# Changing a nanobody against dihydroneopterin aldolase

The target is dihydroneopterin aldolase from Rhodospirillales.

Target sequence: MRIMDQKIILQRMVVDCQIGIHPHEKAGPQAITVDVTLGLSASLAAQNDDILTTVDYDQVWNGVHELVKARPYNLQETLCAAIAELCLALDNVDQVWVRTGKPDIYPDCESISYQLHALADAAAGS

Starting nanobody sequence, numbered sequentially: QVQLVETGGGLVQPGGSLRLSCTASGFTNDKNVLTWYRQAPGKQRELVAVIFVLLGFTNYTDSVRGRFTISRDNTKNMVYLQMNSLKPEDTAVYYCNVNFSNSWGQGTQVTVSS

Structure prediction before any mutation:
């Protein structure tokens, strides 16, 4: 067997975040959704049932919660980029897909979402 | 090899101050998130302070806000926690961390008692 692609998915975290530019959004937090997909480095293909050879997704969950508590945000783009930088700082994560959604903005819209896909820089800038 | 070394702990009277230091080496990625945790006897390790280096902001748990300051030295591989107005409930082993990793040092003991 040859594994070509490995991902860890944190699907639909619901968090309270002060985010947006409208006055009612600046007055306090709102519930948002966060989806994170971690693309694992190819070097993890030969795992030996060892936690040291995988990504600890608790660190992503903890990091997302701390990012949303740490400050208000104006744009979903800014929050998504911050989450992506957190995830790409983890060992064995080579790429990430991040999506945030505001489910309560419009009555006829399930959510207003922003998504990005980011790759780790090779050795910080090659 | 990832290495985290905490120093600067000790015994101090209530109302006193300590400055904790941490060196972090062996990480393959940039050190974008710097944290301090503490663990009191019989309790789980809790986040105390965080600095998001590239985003340029800090946060603190409520019980230390206004008393503790996390910082870093850009020219050295150092993270600091300045602890002022120390209280007995601040007694714990303090740990630094980088990028919310699962790598931990031995920590440094802080004891606040009269």
């Amino acid at each position: 067997m040859r594994i070509m692609d490995q991902k860890i998915i944190l699907q639909r975290m619901v968090v309270d975040c002060q985010i947006g530019i409208h006055p009612h959004e600046k007055a306090g937090p709102q519930a948002i959704t966060v989806d994170v997909t971690l693309g694992l480095s190819a070097s993890l293909a030969a795992q030996n049932d060892d936690i040291l050879t995988t990504v600890d997704y608790d660190q992503v969950w903890n990091g997302v919660h701390e990012l949303v508590k740490a400050r208000p945000y104006n744009l979903q783009e800014t929050l998504c980029a911050a989450i992506a930088e957190l995830c790409l700082a983890l060992d064995n994560v080579d790429q990430v897909w991040v999506r945030t959604g505001k489910p309560d903005i419009y009555p006829d819209c399930e959510s207003i979402s922003y998504q990005l896909h980011a790759l780790a820089d090779a050795a910080a800038g090659s | 090899q990832v290495q985290l070394v905490e120093t600067g702990g000790g015994l101090v009277q209530p109302g006193g101050s300590l400055r904790l230091s941490c060196t972090a080496s062996g990480f393959t990625n940039d050190k974008n998130v710097l944290t301090w945790y503490r663990q009191a006897p019989g309790k789980q390790r809790e986040l105390v302070a965080v600095i998001f280096v590239l985003l340029g902001f800090t946060n603190y748990t409520d019980s230390v806000r206004g008393r503790f300051t996390i910082s870093r030295d850009n020219t050295k591989n150092m993270v600091y926690l300045q602890m002022n107005s120390l209280k007995p409930e601040d007694t714990a082993v303090y740990y630094c961390n980088v990028n919310f990793s699962n790598s931990w040092g031995q920590g440094t003991q802080v004891t606040v008692s009269s």

None of these binders has been made or tested, so every structure and outcome here is computed rather than measured.

1. The first design makes the change p.Leu54Pro in the nanobody's CDR2 loop, where leucine rests against the target's Glu85. It ranks worse, and the starting sequence remains the working design. No reliable bound arrangement emerges. Proline restricts the backbone and lacks an amide hydrogen, either of which may be unwelcome here.

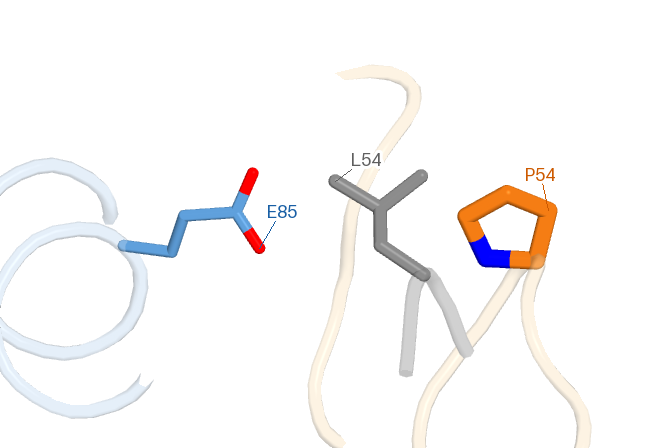
The change p.Leu54Pro near target Glu85, overlaid on the earlier pose, with the old side chain gray, the new one orange and the target blue. The close-ups each come from a single predicted structure, whose polar contacts are dashed; some don't hold up in repeat predictions, and the text doesn't count them.

2. Also in CDR2, p.Phe52Met replaces an aromatic ring that contacts the target's Leu67. The result is a large predicted gain, and this becomes the working design. Methionine keeps Leu67 and also reaches the target's Ala82 and Glu85. Elsewhere, binder Val33 meets target Leu86, binder Tyr37 meets target Glu66, and binder Asn59 hydrogen-bonds to the backbone of target Ala70, while binder Asn99 stops packing against target Ala89. A flexible hydrophobic chain probably fits this helical surface better than a rigid ring.

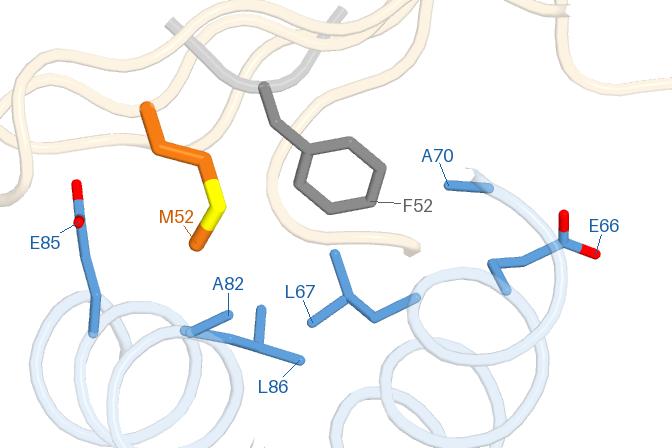
The change p.Phe52Met with target Glu66, Leu67, Ala70, Ala82, Glu85 and Leu86.

3. In CDR3, p.Phe100Glu alters a residue that lies against the target's Asn62, Gly63, Glu66, Leu67 and Leu86, with its backbone hydrogen-bonded to Asn62. The change is predicted to be very damaging and is dropped. The binder can no longer be placed with confidence. Glutamate would bring a negative charge into a partly hydrophobic patch beside Glu66, a likely mismatch.

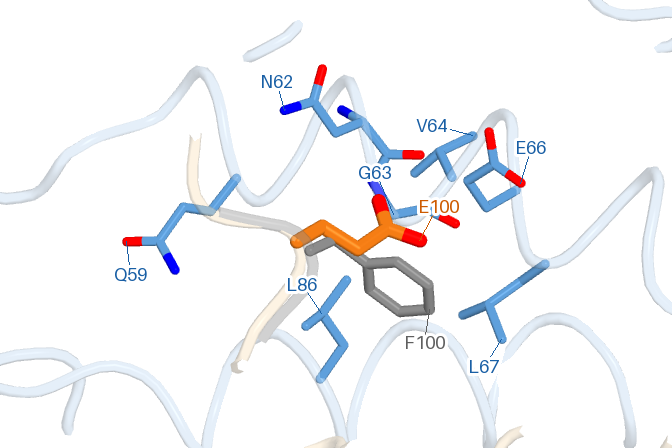
The change p.Phe100Glu on the earlier pose, among target Asn62, Gly63, Glu66, Leu67 and Leu86.

4. With p.Phe100Val, the same ring, spanning the target from Asn62 to Leu86, gives way to a small hydrophobic side chain. This ranks far worse than the working design and yields no dependable complex. Being nonpolar is apparently not enough: valine is probably too short to cover the space over the target's Gly63.

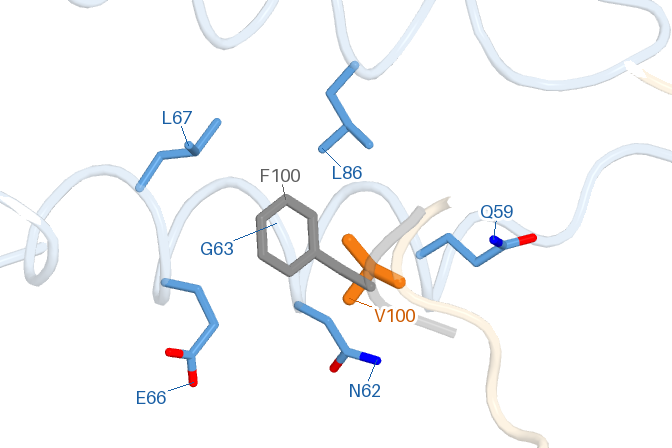
The change p.Phe100Val on the earlier pose, with target Asn62, Gly63, Leu67 and Leu86.

5. This design combines p.Thr28Ser/p.Asn29Val/p.Val53Lys. In CDR1, Thr28 hydrogen-bonds to target Asp91 and Asn29 to the backbone of target Ala89; in CDR2, the Val53 backbone bonds to target Glu85. The combination ranks better, and all three changes are carried forward. Ser28 and Val29 make no lasting contact, while Lys53 retains the backbone bond. Binder Asn99 gains contact with target Leu86, and binder Ser101 eases away from target Gln59. The CDR1 hydrogen bonds seem dispensable, but no single change can be credited.

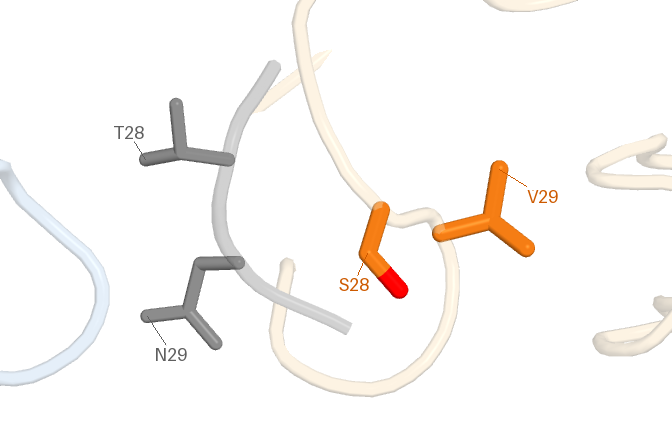
The changes p.Thr28Ser/p.Asn29Val, with the old binder overlaid on the new pose and no target residue near enough to draw.

6. The change p.Asn99Ile affects a CDR3 residue that touches the target's Leu86 and Leu90 and hydrogen-bonds through its backbone to target Gln59. It is predicted to diminish binding sharply, so asparagine stays. The modelled complex becomes uncertain. Although the neighboring leucines might seem to invite a hydrophobic partner, asparagine may be needed to shape the loop.

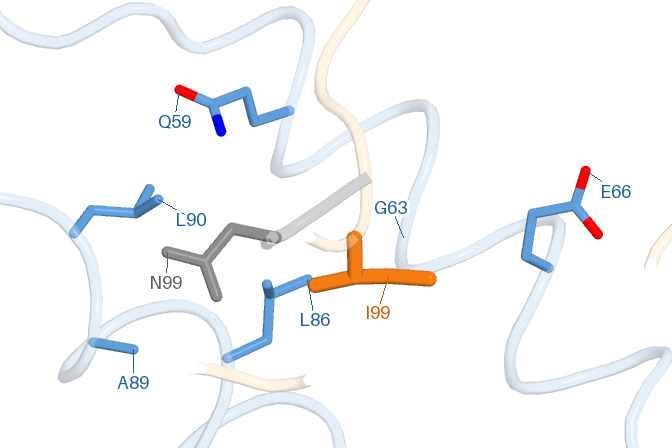
The change p.Asn99Ile on the earlier pose, near target Gln59, Leu86, Ala89 and Leu90.

7. In CDR1, p.Lys31Leu replaces a lysine that only grazes the target's Ala89. A large predicted loss follows, and the change is discarded. Leucine grazes Ala89 just as lightly, so the contacts do not explain the result.

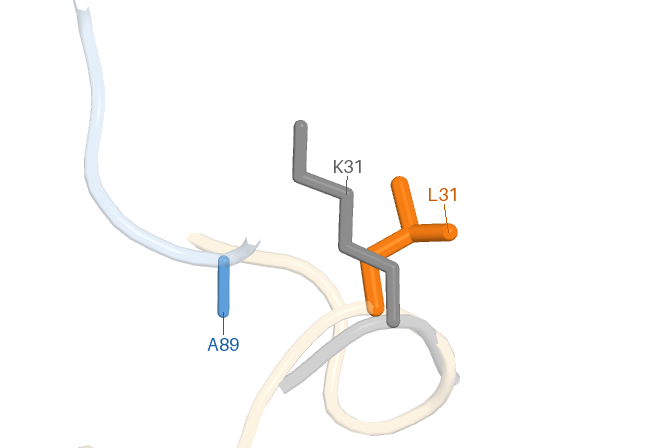
The change p.Lys31Leu beside target Ala89.

8. Next, p.Met52Phe restores the original CDR2 residue where methionine now lies against the target's Ala82 and Glu85. The design ranks far worse, and methionine is kept. With phenylalanine, this version of the binder finds no convincing placement. That agrees with design 2 and again suggests that the site suits a slender, adaptable side chain.

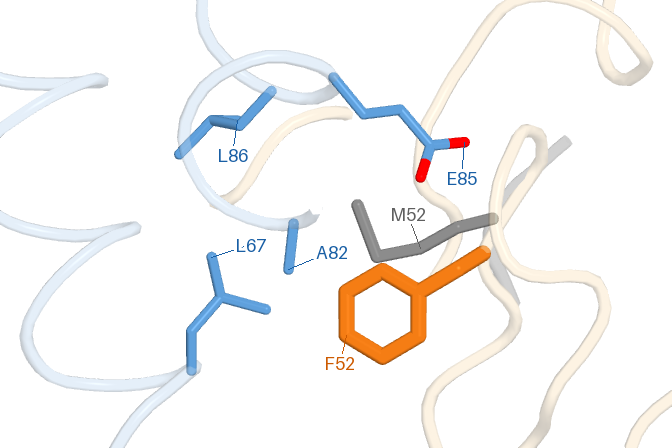
The change p.Met52Phe with target Leu67, Ala82, Glu85 and Leu86.

9. At the end of CDR2, p.Asn59Gly removes a side chain that hydrogen-bonds to the backbone of target Ala70 and leans on target Arg71. This is predicted to boost binding and joins the working design. Glycine hardly reaches either residue, but neighboring binder Tyr60 now forms a backbone-to-backbone hydrogen bond with Ala70. In the framework, Tyr37 gains a hydrogen bond to target Glu66, and Leu47 packs against that same glutamate. Losing the side chain plausibly lets this face of the nanobody settle closer.

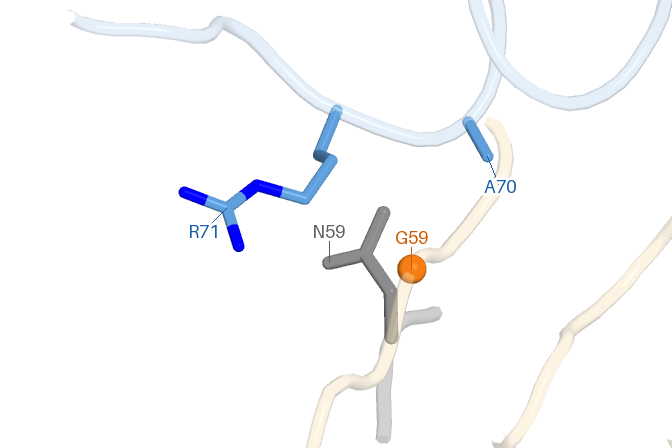
The change p.Asn59Gly next to target Ala70 and Arg71.

10. The change p.Thr58Ser takes a methyl group from a CDR2 residue in marginal contact with target Arg71. It is predicted to be harmless but no help, so the working design keeps threonine. Serine makes the same faint contact, suggesting that the methyl contributes little.

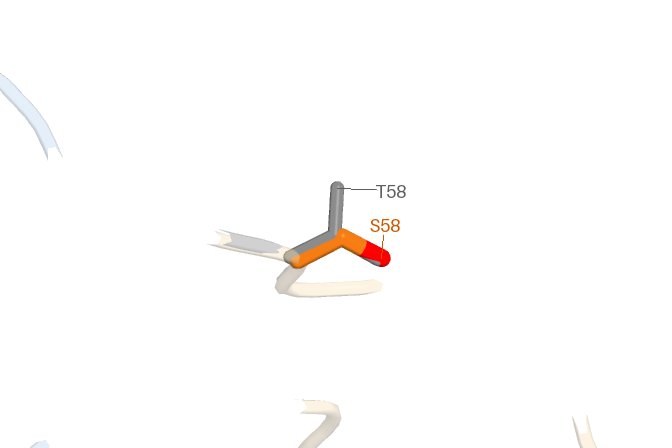
The change p.Thr58Ser, with no target residue close enough to show.

11. In CDR1, p.Asp30Ser removes a negative charge from a position with no consistent target contact. The design ranks about the same and is not adopted. Serine does not engage the target either, which probably explains the indifference.

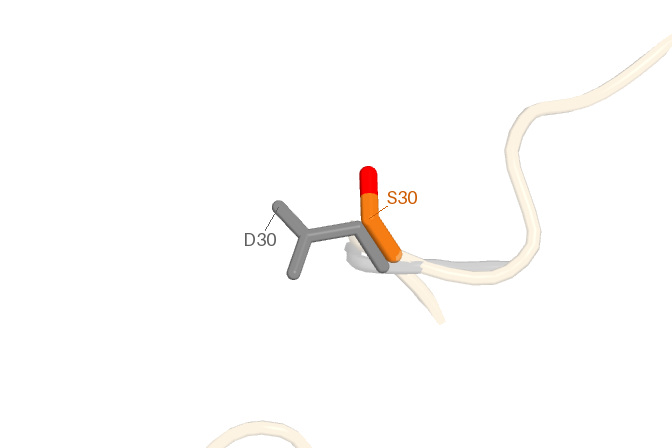
The change p.Asp30Ser, with no target residue within drawing range.

12. All three CDR loops change in p.Asn32Arg/p.Leu54Val/p.Phe100Ser. Binder Asn32 brushes target Ala89, Leu54 touches target Ala81 and bonds through its backbone to target Glu85, and Phe100 covers the patch around target Gly63, Leu67 and Leu86. Together the changes are predicted to be very harmful, and none is kept. No trustworthy pose results. Given designs 3 and 4, losing the ring is a likely cause, although its effect cannot be separated from the others.

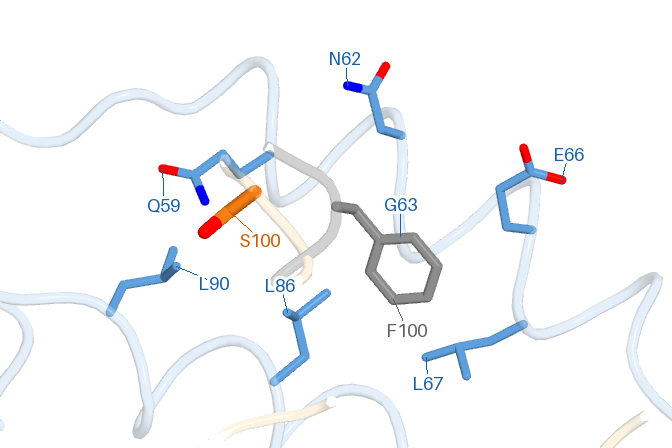
The change p.Phe100Ser on the earlier pose, with target Asn62, Gly63, Glu66, Leu67 and Leu86.

13. With p.Phe57Ser, a small polar group replaces a CDR2 ring nestled among the target's Leu67, Arg71, Tyr73 and Ala82. The predicted loss is large, so phenylalanine remains. The binder's position on the target becomes unclear. Serine presumably cannot fill the space between these residues or shield their nonpolar surfaces from water.

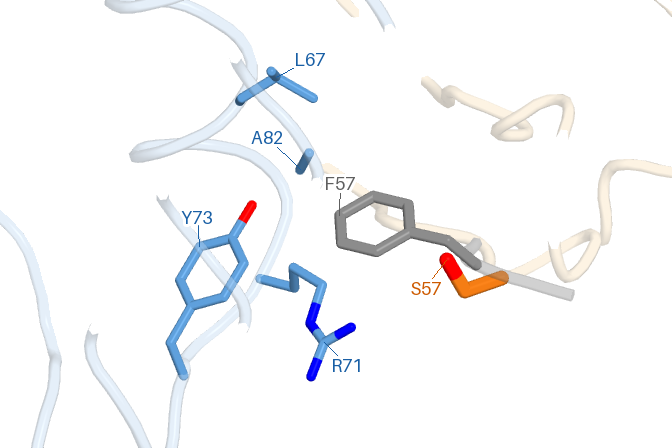
The change p.Phe57Ser among target Leu67, Arg71, Tyr73 and Ala82.

14. The change p.Lys53Pro puts proline into CDR2 where the backbone hydrogen-bonds to target Glu85. It is predicted to be tolerated, ranking about level, and the working design retains lysine. Proline cannot donate that bond and instead rests against Glu85. Binder Leu55 now bonds to Glu85 through its backbone and touches target Ala81 and Ala82, while binder Leu54 loses Ala81 and binder Phe57 loses target Tyr73. The loop seems to compensate by shifting its contacts.

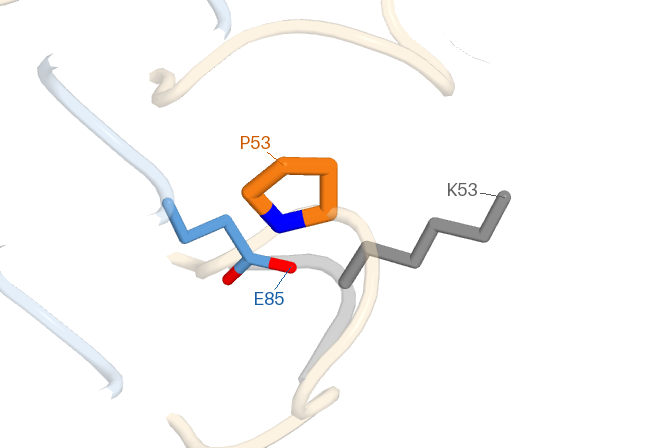
The change p.Lys53Pro beside target Glu85.

15. Back in CDR3, p.Asn99Leu exchanges the asparagine next to target Leu86 and Leu90 for a nonpolar residue of similar shape. It ranks far worse and is set aside. No well-defined complex is predicted. Leucine lacks isoleucine's branch next to the backbone, so such branching cannot explain both results; the missing amide is a likelier common cause.

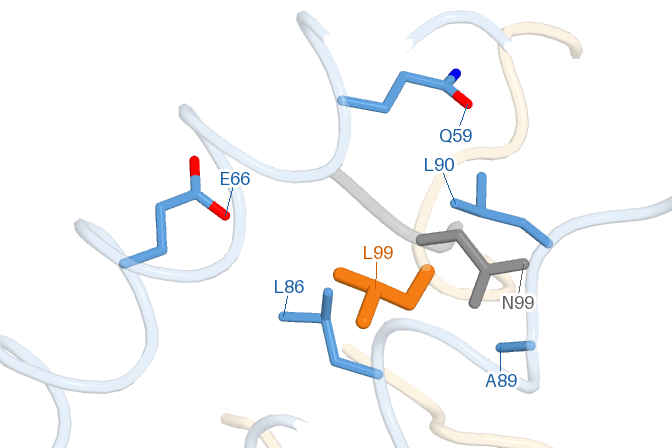
The change p.Asn99Leu with target Gln59, Glu66, Leu86, Ala89 and Leu90.

16. At the same position, p.Asn99His introduces a polar ring where asparagine contacts target Gln59, Leu86 and Leu90. Binding is predicted to diminish greatly, and asparagine again stays. Histidine lies against target Ala89 and Leu90, without the backbone bond to Gln59. Binder Met52 gains Leu86, but binder Tyr37 loses its hold on target Glu66, and binder Asn102 its hydrogen bond to target Asn62. Taken with isoleucine and leucine, this suggests that the position needs both compactness and polarity.

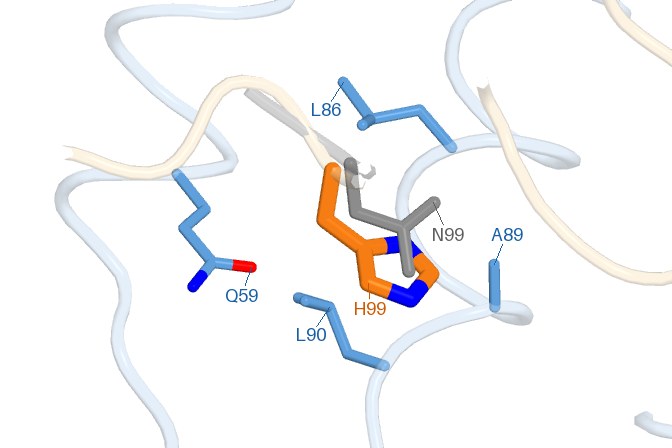
The change p.Asn99His near target Gln59, Leu86, Ala89 and Leu90.

17. In CDR2, p.Gly59Lys adds a long, charged chain where glycine sits at the fringe of target Ala70 and Arg71. The design ranks far worse, so glycine is retained. Lysine contacts the target's Ala70, Arg71 and Tyr73 and hydrogen-bonds to the backbone of its Pro72. However, binder Tyr60 loses its backbone bond to Ala70, binder Phe57 loses Arg71, and packing near target Ala81 shifts from binder Leu54 to Leu55. Like asparagine, lysine probably obstructs the close backbone approach that glycine permits.

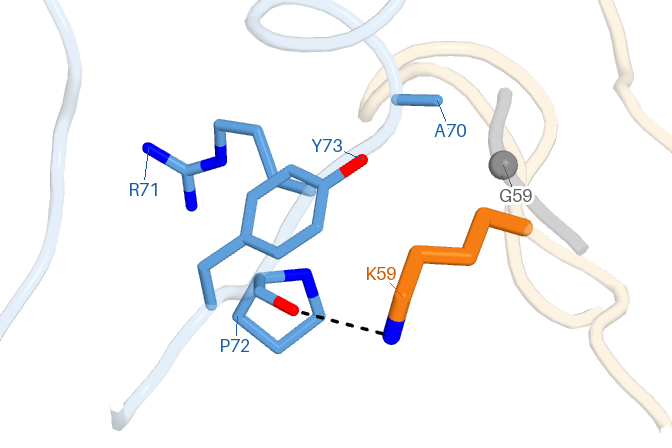
The change p.Gly59Lys with target Ala70, Arg71, Pro72 and Tyr73.

18. The change p.Ser101Leu enlarges a CDR3 residue that just skims target Gln59. It is predicted to be harmful and is not kept. Leucine does pack against Gln59, but the hydrogen bonds from binder Tyr37 to target Glu66 and from binder Asn102 to target Asn62 disappear. The added bulk may nudge the binder away from these polar partners.

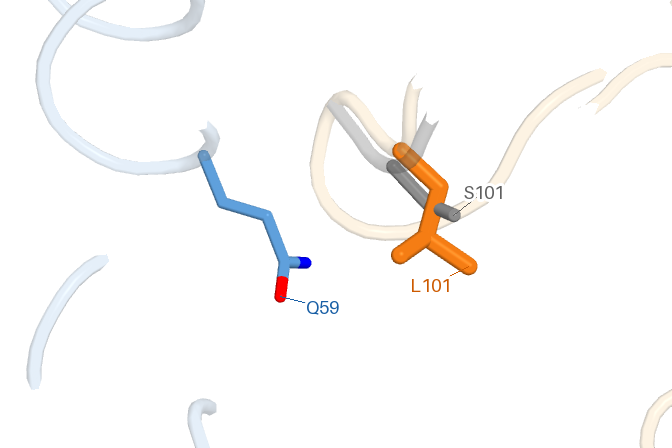
The change p.Ser101Leu beside target Gln59.

The best overall is design 9, which carries p.Thr28Ser/p.Asn29Val/p.Phe52Met/p.Val53Lys/p.Asn59Gly. It ranks far better than the start, and its interface is predicted with confidence.

Final sequence: QVQLVETGGGLVQPGGSLRLSCTASGFSVDKNVLTWYRQAPGKQRELVAVIMKLLGFTGYTDSVRGRFTISRDNTKNMVYLQMNSLKPEDTAVYYCNVNFSNSWGQGTQVTVSS

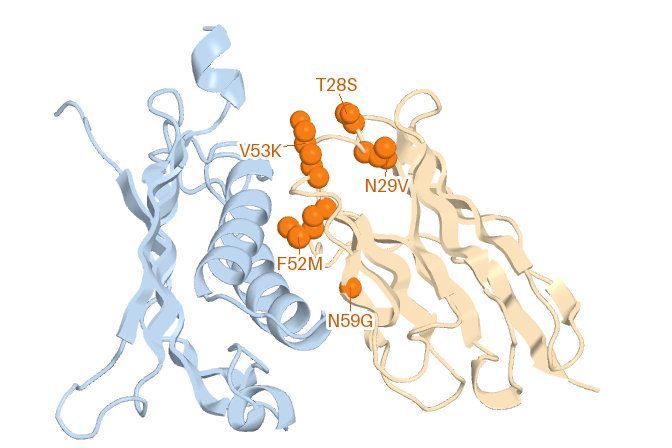
The whole final complex, with the target pale blue, the binder pale orange and the side chains that differ from the start as orange spheres.

Against this target, the predictions favor a hydrophobic center built from binder positions 52, 57 and 100. Flexible methionine is preferred to phenylalanine at 52, against target Leu67, Ala82 and Glu85. Large aromatic side chains suit the other two: Phe57 beside target Leu67 and Tyr73, and Phe100 over target Gly63 and Leu86.

Around that center, the predictions favor compact, polar asparagine at binder position 99 and glycine at 59. Much of the hydrogen bonding uses the binder's backbone, joining Lys53 and Leu54 to target Glu85, Tyr60 to target Ala70, Asn99 to target Gln59 and Phe100 to target Asn62. Binder Tyr37 and Asn102 add bonds to target Glu66 and Asn62, respectively.

Binder positions 30 and 58 tolerate serine, and 53 tolerates proline. The predictions argue against shrinking the rings at 57 and 100, placing proline at 54 or leucine at 31, and adding bulk at 59, 99 or 101. A larger side chain can make new contacts and still rank worse, so each change is best judged by what happens across the whole interface.